Engineer: The site on this target, an ArnR1-like winged helix-turn-helix domain-containing protein from Acidianus, mixes lysines with aromatic and aliphatic side chains. A binder has to accommodate charged groups, which are costly to pull out of water, while covering the greasy surface beside them.

The target sequence is: MSERKGKLSTIKIKIITFLCVGEASFKEIKDNVNLSTDSLKFHLADLQADGIVEITKKRYHLTKEGLLLCNEYSRTNVR

The starting nanobody is: DVQLVESGGGLVQPGGSLRLSCAYSGSTSSIILLDWYRQAPGKERELVAGIGVDEDADADSTNYADSVKGRFTISRDSAKNTVYLQMNSLKPEDTAVYYCNALVIENGRQVEYWGQGTQVTVSS

Here is the predicted structure of the unmutated complex.
């Protein structure tokens, strides 16, 4: 488990966890994580820059790296 | 690429109304969100209203800043590639340059495009 304090905020973790089960539109993410438009634009741009999220056919989804993070969080929550 | 051109700004008295238009062109099928922002002198740009473009939805989704709820209405005419901002009950604090913004998916990444802005002045 690699921990970089301040690298992944609670908000970013919520976005990753939501996308863990499948792709979603901007609106679907915004409604689930309860963010303003500007805040979500910012966090998604950060996640894209970090190689965690990418977009296909107007839907955001996790990359391979993002799925590894998602699996880490899911194992913690499932147990 | 997406191009955005705003129009409809002007000078109006408090309590008056204006309708802003934003004509969008280019790779318009890649647009996922159309927003109106505004910026008053010496202040940061702020979101005023937004409208989501979701091909799977029956109707576009809208959202508004608290300061304009009940007074402003965003709408879209997809046949004309135009988004509108109807501004009613205008107040001096609504004075700003209003910008159209598009969030677009290009090469698997989100990209923002901005119009040139249109001035709205509310003065007695």
């Amino acid at each position: 488990m690699s921990e970089r304090k301040g690298k992944l905020s609670t908000i970013k973790i919520k976005i990753i966890t939501f996308l863990c089960v499948g792709e979603a539109s901007f609106k679907e993410i915004k409604d689930n994580v309860n963010l303003s438009t500007d805040s979500l634009k910012f966090h998604l741009a950060d996640l894209q820059a970090d190689g965690i999220v990418e977009i296909t056919k107007k839907r955001y989804h996790l990359t391979k790296e993002g799925l590894l993070l998602c699996n880490e969080y899911s194992r913690t929550n499932v147990r | 690429d997406v191009q955005l051109v705003e129009s409809g700004g002007g000078l109006v008295q408090p309590g008056g109304s204006l309708r802003l238009s934003c004509a969008y062109s280019g790779s318009t099928s890649s647009i996922i969100l159309l927003d109106w922002y505004r910026q008053a002198p010496g202040k940061e740009r702020e979101l005023v209203a937004g409208i989501g473009v979701d091909e799977d939805a029956d109707a576009d989704s809208t959202n508004y800043a608290d300061s304009v709820k009940g007074r402003f209405t965003i709408s879209r005419d997809s046949a004309k590639n135009t988004v509108y901002l109807q501004m009613n009950s205008l107040k001096p604090e609504d004075t700003a340059v209003y910008y159209c913004n598009a969030l677009v998916i290009e090469n698997g990444r989100q990209v923002e495009y901005w119009g040139q802005g249109t001035q709205v002045t509310v003065s007695s």

How do they meet?

Analyst: The structures and all effects on binding are computed, not measured, coming from predicted complexes and the scoring of their interfaces. Numbering is sequential along each chain, with no antibody scheme.

Target K41, on a helix, forms salt bridges with binder D35 and E112 and hydrogen bonds with binder Y37 and N101. Target K58, in a loop, pairs with binder E55 and hydrogen-bonds to the CDR1 backbone. Binder L33 and L103 rest against target F26.

Engineer: The first round is N101G, in the binder's CDR3. What happens?

Analyst: N101G is far inferior to the starting design by the score. Glycine has no side chain to replace the asparagine's hydrogen bond to target K41. That loss, or added backbone flexibility, may be responsible, but the variant has no reliable predicted pose to check.

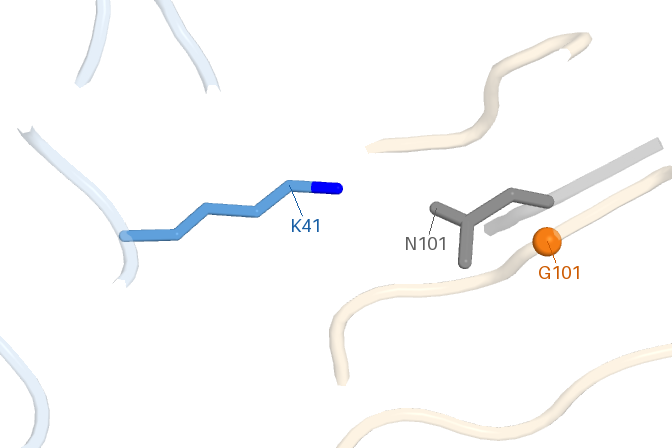
N101G is shown beside target K41, with the old side chain in gray, the new residue in orange and the target's residues in blue. Dashes in these pictures mark polar contacts in a single prediction; the text goes by what most predictions agree on, which may be fewer bonds.

Engineer: What about E55Y, in the binder's CDR2?

Analyst: By the score, E55Y is about level with the start and is not kept. The salt bridge to target K58 gives way to tyrosine packing against that lysine, and binder I31 loses its backbone hydrogen bond to it. The ring's contact may offset those losses.

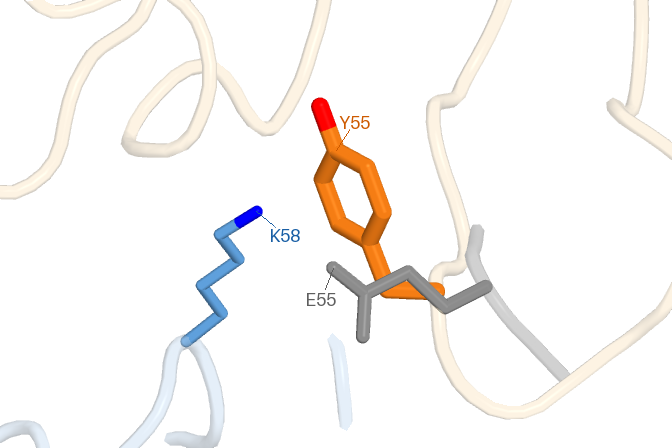
E55Y is shown with target K58.

Engineer: And alanine at that position?

Analyst: E55A is inferior by the score, and by a wide margin. The binder cannot be placed with confidence. Alanine offers target K58 neither glutamate's charge nor tyrosine's broad surface, which could explain the difference.

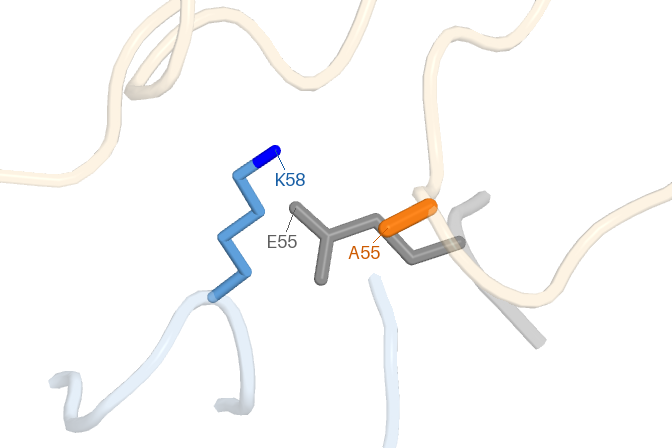
E55A is laid onto the earlier design's pose, near target K58.

Engineer: How does I32Q fare in CDR1?

Analyst: I32Q is inferior to the start by the score. The isoleucine lies against target K58 and Y60, while the glutamine variant's pose is uncertain. A polar amide is probably a poor match for an aromatic ring and the hydrocarbon stem of a lysine.

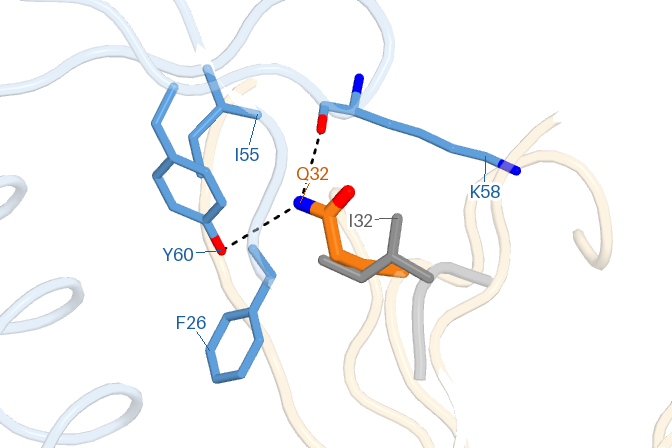
I32Q is shown among target F26, I55, K58 and Y60.

Engineer: Suppose the substitution is I32L.

Analyst: I32L leaves the score essentially unchanged, so isoleucine stays. Leucine covers the same target residues, K58 and Y60, suggesting that a different branching pattern is tolerated when size and hydrophobicity are preserved.

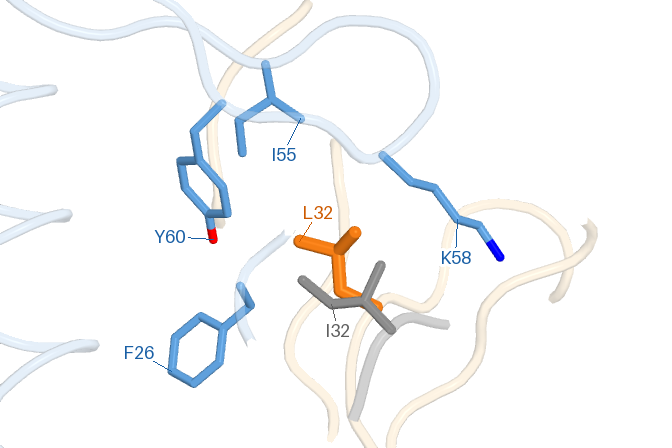
I32L is shown among target F26, I55, K58 and Y60.

Engineer: Next door in the binder, what does L33K do?

Analyst: L33K comes out inferior by the score. Lysine keeps the leucine's contact with target F26 and also reaches target T37. The extra reach may be outweighed by the cost of bringing a positive charge to a hydrophobic contact near target K41.

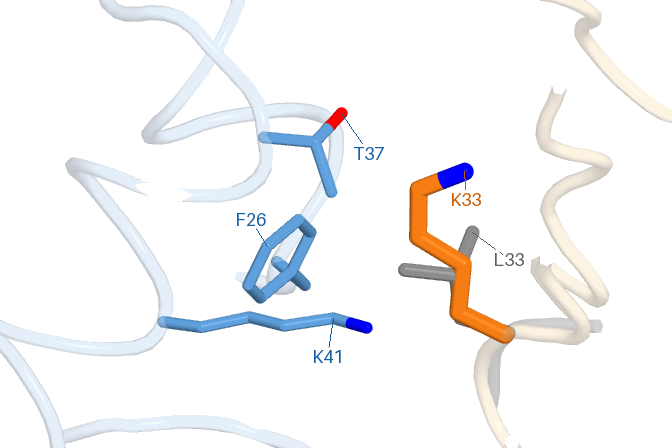
L33K is shown with target F26, T37 and K41.

Engineer: The next round is R109Q, in CDR3. How does it compare?

Analyst: R109Q is superior by the score and is carried forward as the best design so far. Arginine and glutamine both only graze target Q48 and I55. Meanwhile, binder I31 loses its backbone hydrogen bond to target K58, and binder I32 its packing against target Y60. These contacts do not explain the gain. Removing a positive charge near a lysine-rich site might help, but that is conjecture.

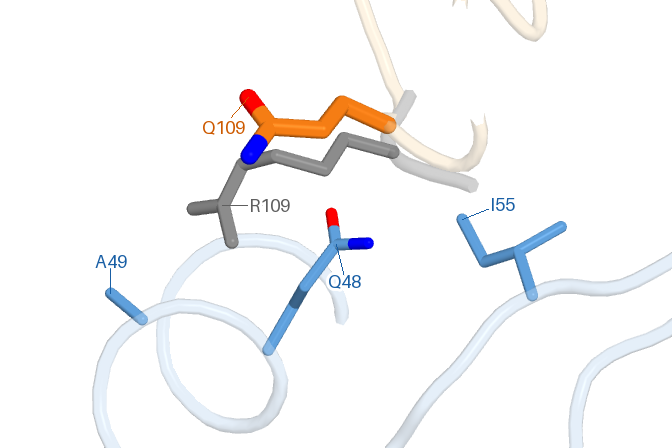
R109Q is shown with target Q48, A49 and I55.

Engineer: With Q109 in place, what comes of binder E55D?

Analyst: E55D roughly ties by the score and is not adopted. In the best design so far, the glutamate now only brushes target K58. The shorter aspartate makes a salt bridge to it, and the backbone hydrogen bond from binder I31 returns. Such bonds may gain little where they replace good interactions with water.

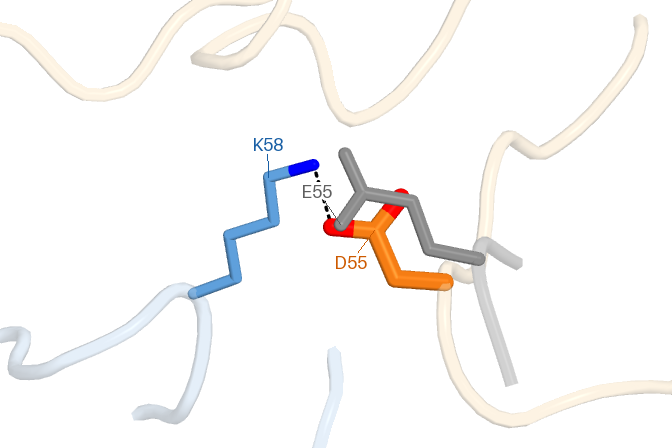
E55D is shown with target K58.

Engineer: And S30D, in CDR1?

Analyst: S30D makes no real difference to the score, and serine is retained. Either residue barely reaches target K58, so the new carboxylate gains no salt bridge. Binder I32 regains its contact with target Y60, without evident benefit.

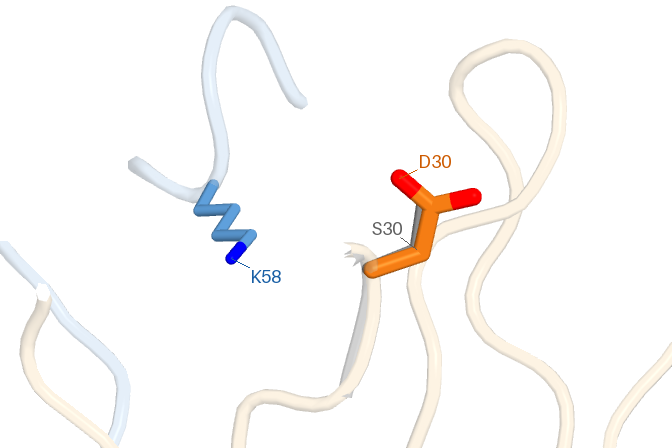
S30D is shown with target K58.

Engineer: What does I32V do in that loop?

Analyst: By the score, I32V is inferior to the best design so far. Valine still lies against target K58, and binder I31 recovers its backbone hydrogen bond to that lysine. Valine is a carbon smaller than isoleucine or the tolerated leucine, so it may fill the space less well.

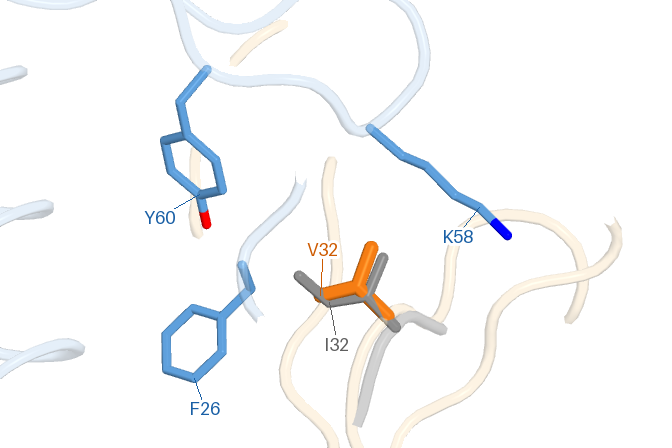
I32V is shown with target F26, K58 and Y60.

Engineer: How about G108R, in CDR3?

Analyst: G108R is inferior by the score. The glycine's backbone, bonded to target I55 at the start, now hydrogen-bonds to target Q48, and arginine preserves that bond. Binder I31 and I32 even regain their respective contacts with target K58 and Y60. The contacts leave the drop unexplained, though the loop may need glycine's small size or conformational freedom.

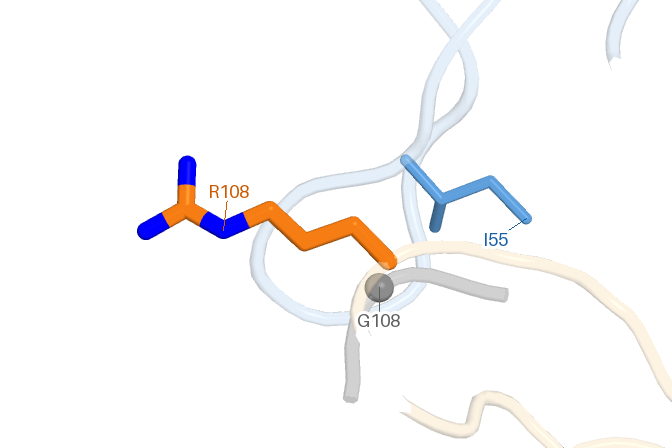
G108R is shown with target I55.

Engineer: Back in CDR2, where does E55V land?

Analyst: E55V lands on the inferior side by the score. Valine, like the glutamate, only skims target K58, and binder I31 regains its backbone bond there, so no lost contact accounts for it. Taken with alanine, aspartate and tyrosine, it suggests that an acid or a large aromatic suits this position better than a small nonpolar group.

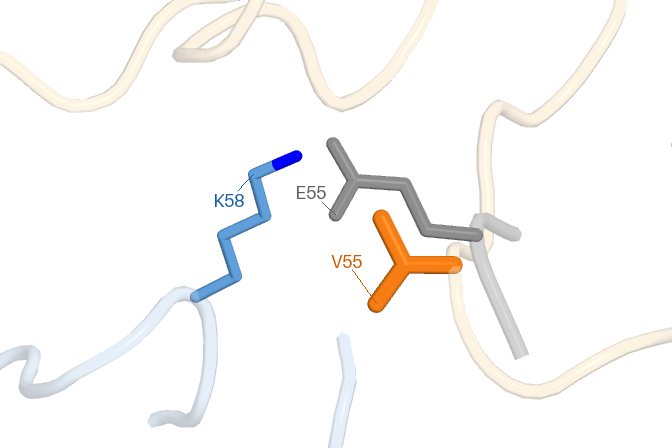
E55V is shown with target K58.

Engineer: What happens with D35Q, in CDR1?

Analyst: D35Q is far inferior by the score. The salt bridge to target K41 disappears, leaving glutamine in only glancing contact with target T37 and K41. Binder N101 also loses its hydrogen bond to that lysine. The aspartate plausibly both balances the lysine's charge and holds it in place for other partners.

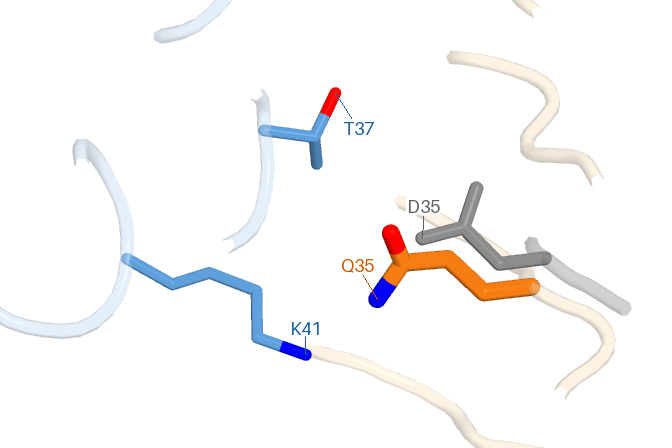
D35Q is shown with target T37 and K41.

Engineer: And phenylalanine there?

Analyst: The score puts D35F far below the best design so far. No dependable pose emerges. Phenylalanine cannot replace the salt bridge to target K41, and its ring would probably crowd the polar groups gathered around that lysine.

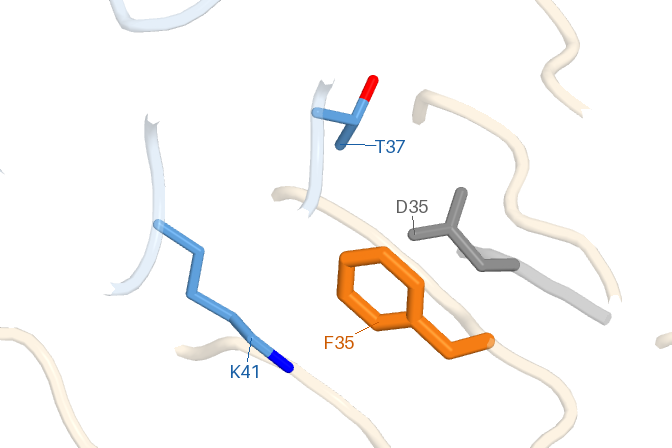
D35F is shown with target T37 and K41.

Engineer: In CDR3 again, what is the result of G108L?

Analyst: G108L is inferior by a large margin on the score. The pose is too uncertain to tell whether the backbone bond to target Q48 survives. Since both a charged and a hydrophobic replacement fare worse, bulk or backbone geometry is a likelier cause than charge alone.

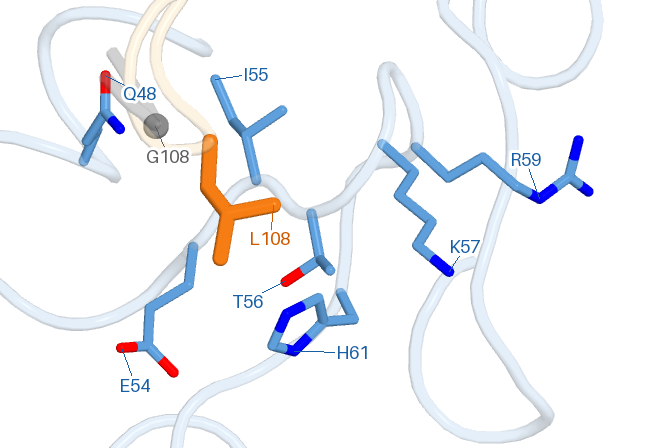
G108L is laid onto the earlier design's pose, with target residues including Q48, E54, I55 and T56.

Engineer: How does binder D35T compare?

Analyst: D35T is inferior by the score, though less severely than glutamine or phenylalanine. Threonine hardly touches target K41, and the salt bridge is gone, while binder I31 regains its backbone bond to target K58. A small polar residue may fit more easily, but it still lacks the negative charge.

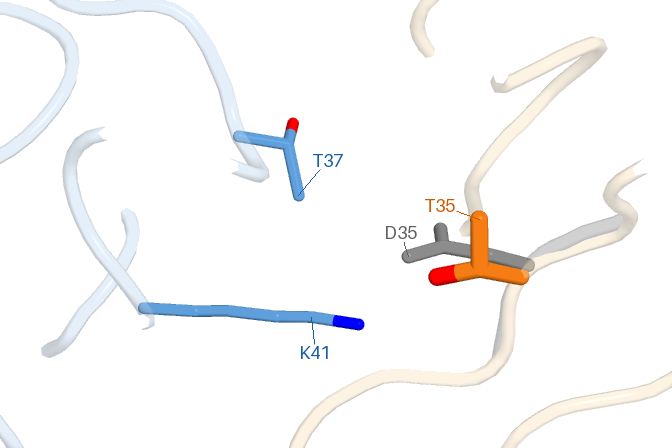
D35T is shown with target T37 and K41.

Engineer: What about S30W, in CDR1?

Analyst: By the score, S30W is far inferior. Serine makes only marginal contact with target K58, and the tryptophan variant has no trustworthy placement. Aspartate is tolerated here, so the bulky indole may be disturbing the loop, whose neighbouring S29 backbone bonds to that lysine.

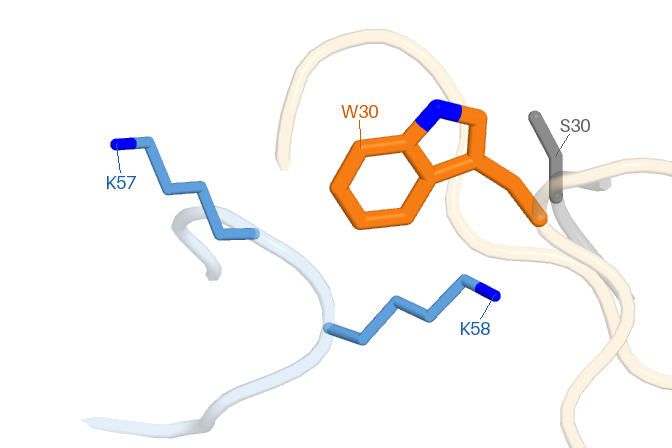
S30W is laid onto the earlier design's pose, near target K57 and K58.

Engineer: And L103F, in CDR3?

Analyst: L103F is superior by the score and becomes the best design so far. Like leucine, phenylalanine sits against target F26 and K41, while binder Q110 loses its backbone hydrogen bond to target Q48. The larger, flat side chain may fit the target's ring and the lysine's stem more fully, outweighing that loss.

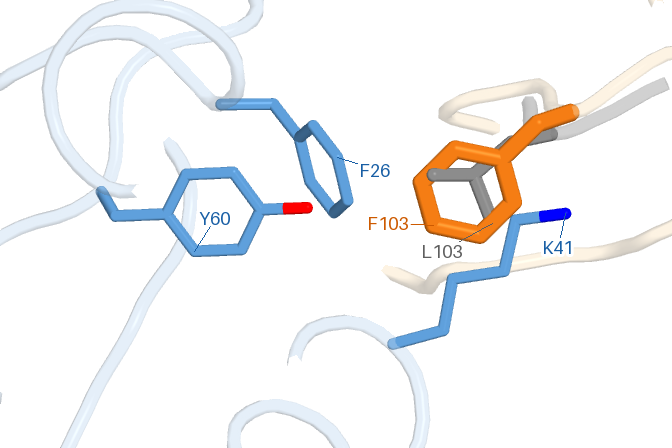
L103F is shown with target F26, K41 and Y60.

Engineer: Which design is best overall?

Analyst: The one carrying R109Q and L103F. It is far superior to the start by the score, and its predicted interface is moderately confident.

Its sequence is: DVQLVESGGGLVQPGGSLRLSCAYSGSTSSIILLDWYRQAPGKERELVAGIGVDEDADADSTNYADSVKGRFTISRDSAKNTVYLQMNSLKPEDTAVYYCNAFVIENGQQVEYWGQGTQVTVSS

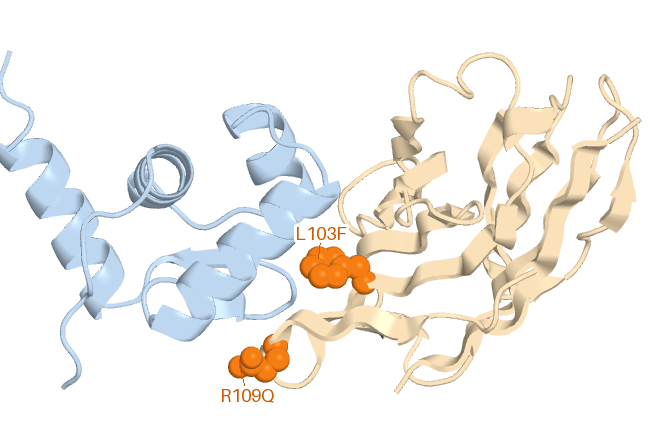
The whole final complex is shown with the target in pale blue, the binder in pale orange and the side chains that differ from the start as orange spheres.

Engineer: So what does this target want from a binder?

Analyst: The predictions favor meeting both the charged tip and the hydrocarbon stem of its lysines. Around target K41, that means aspartate at binder 35 and asparagine at 101, alongside Y37, Q110 and E112, whose contacts are modelled but untested by substitution. Over target F26 and the lysine stems, they favor phenylalanine at binder 103, leucine over lysine at 33, and a hydrophobe the size of isoleucine or leucine at 32.

Elsewhere on the binder, they favor glycine at 108, glutamine over arginine at 109, and an acid or tyrosine at 55. They disfavor removing the charge at 35 or the side chain at 101, making 32 smaller or polar, putting small nonpolar residues at 55, and adding large side chains at 30 or 108.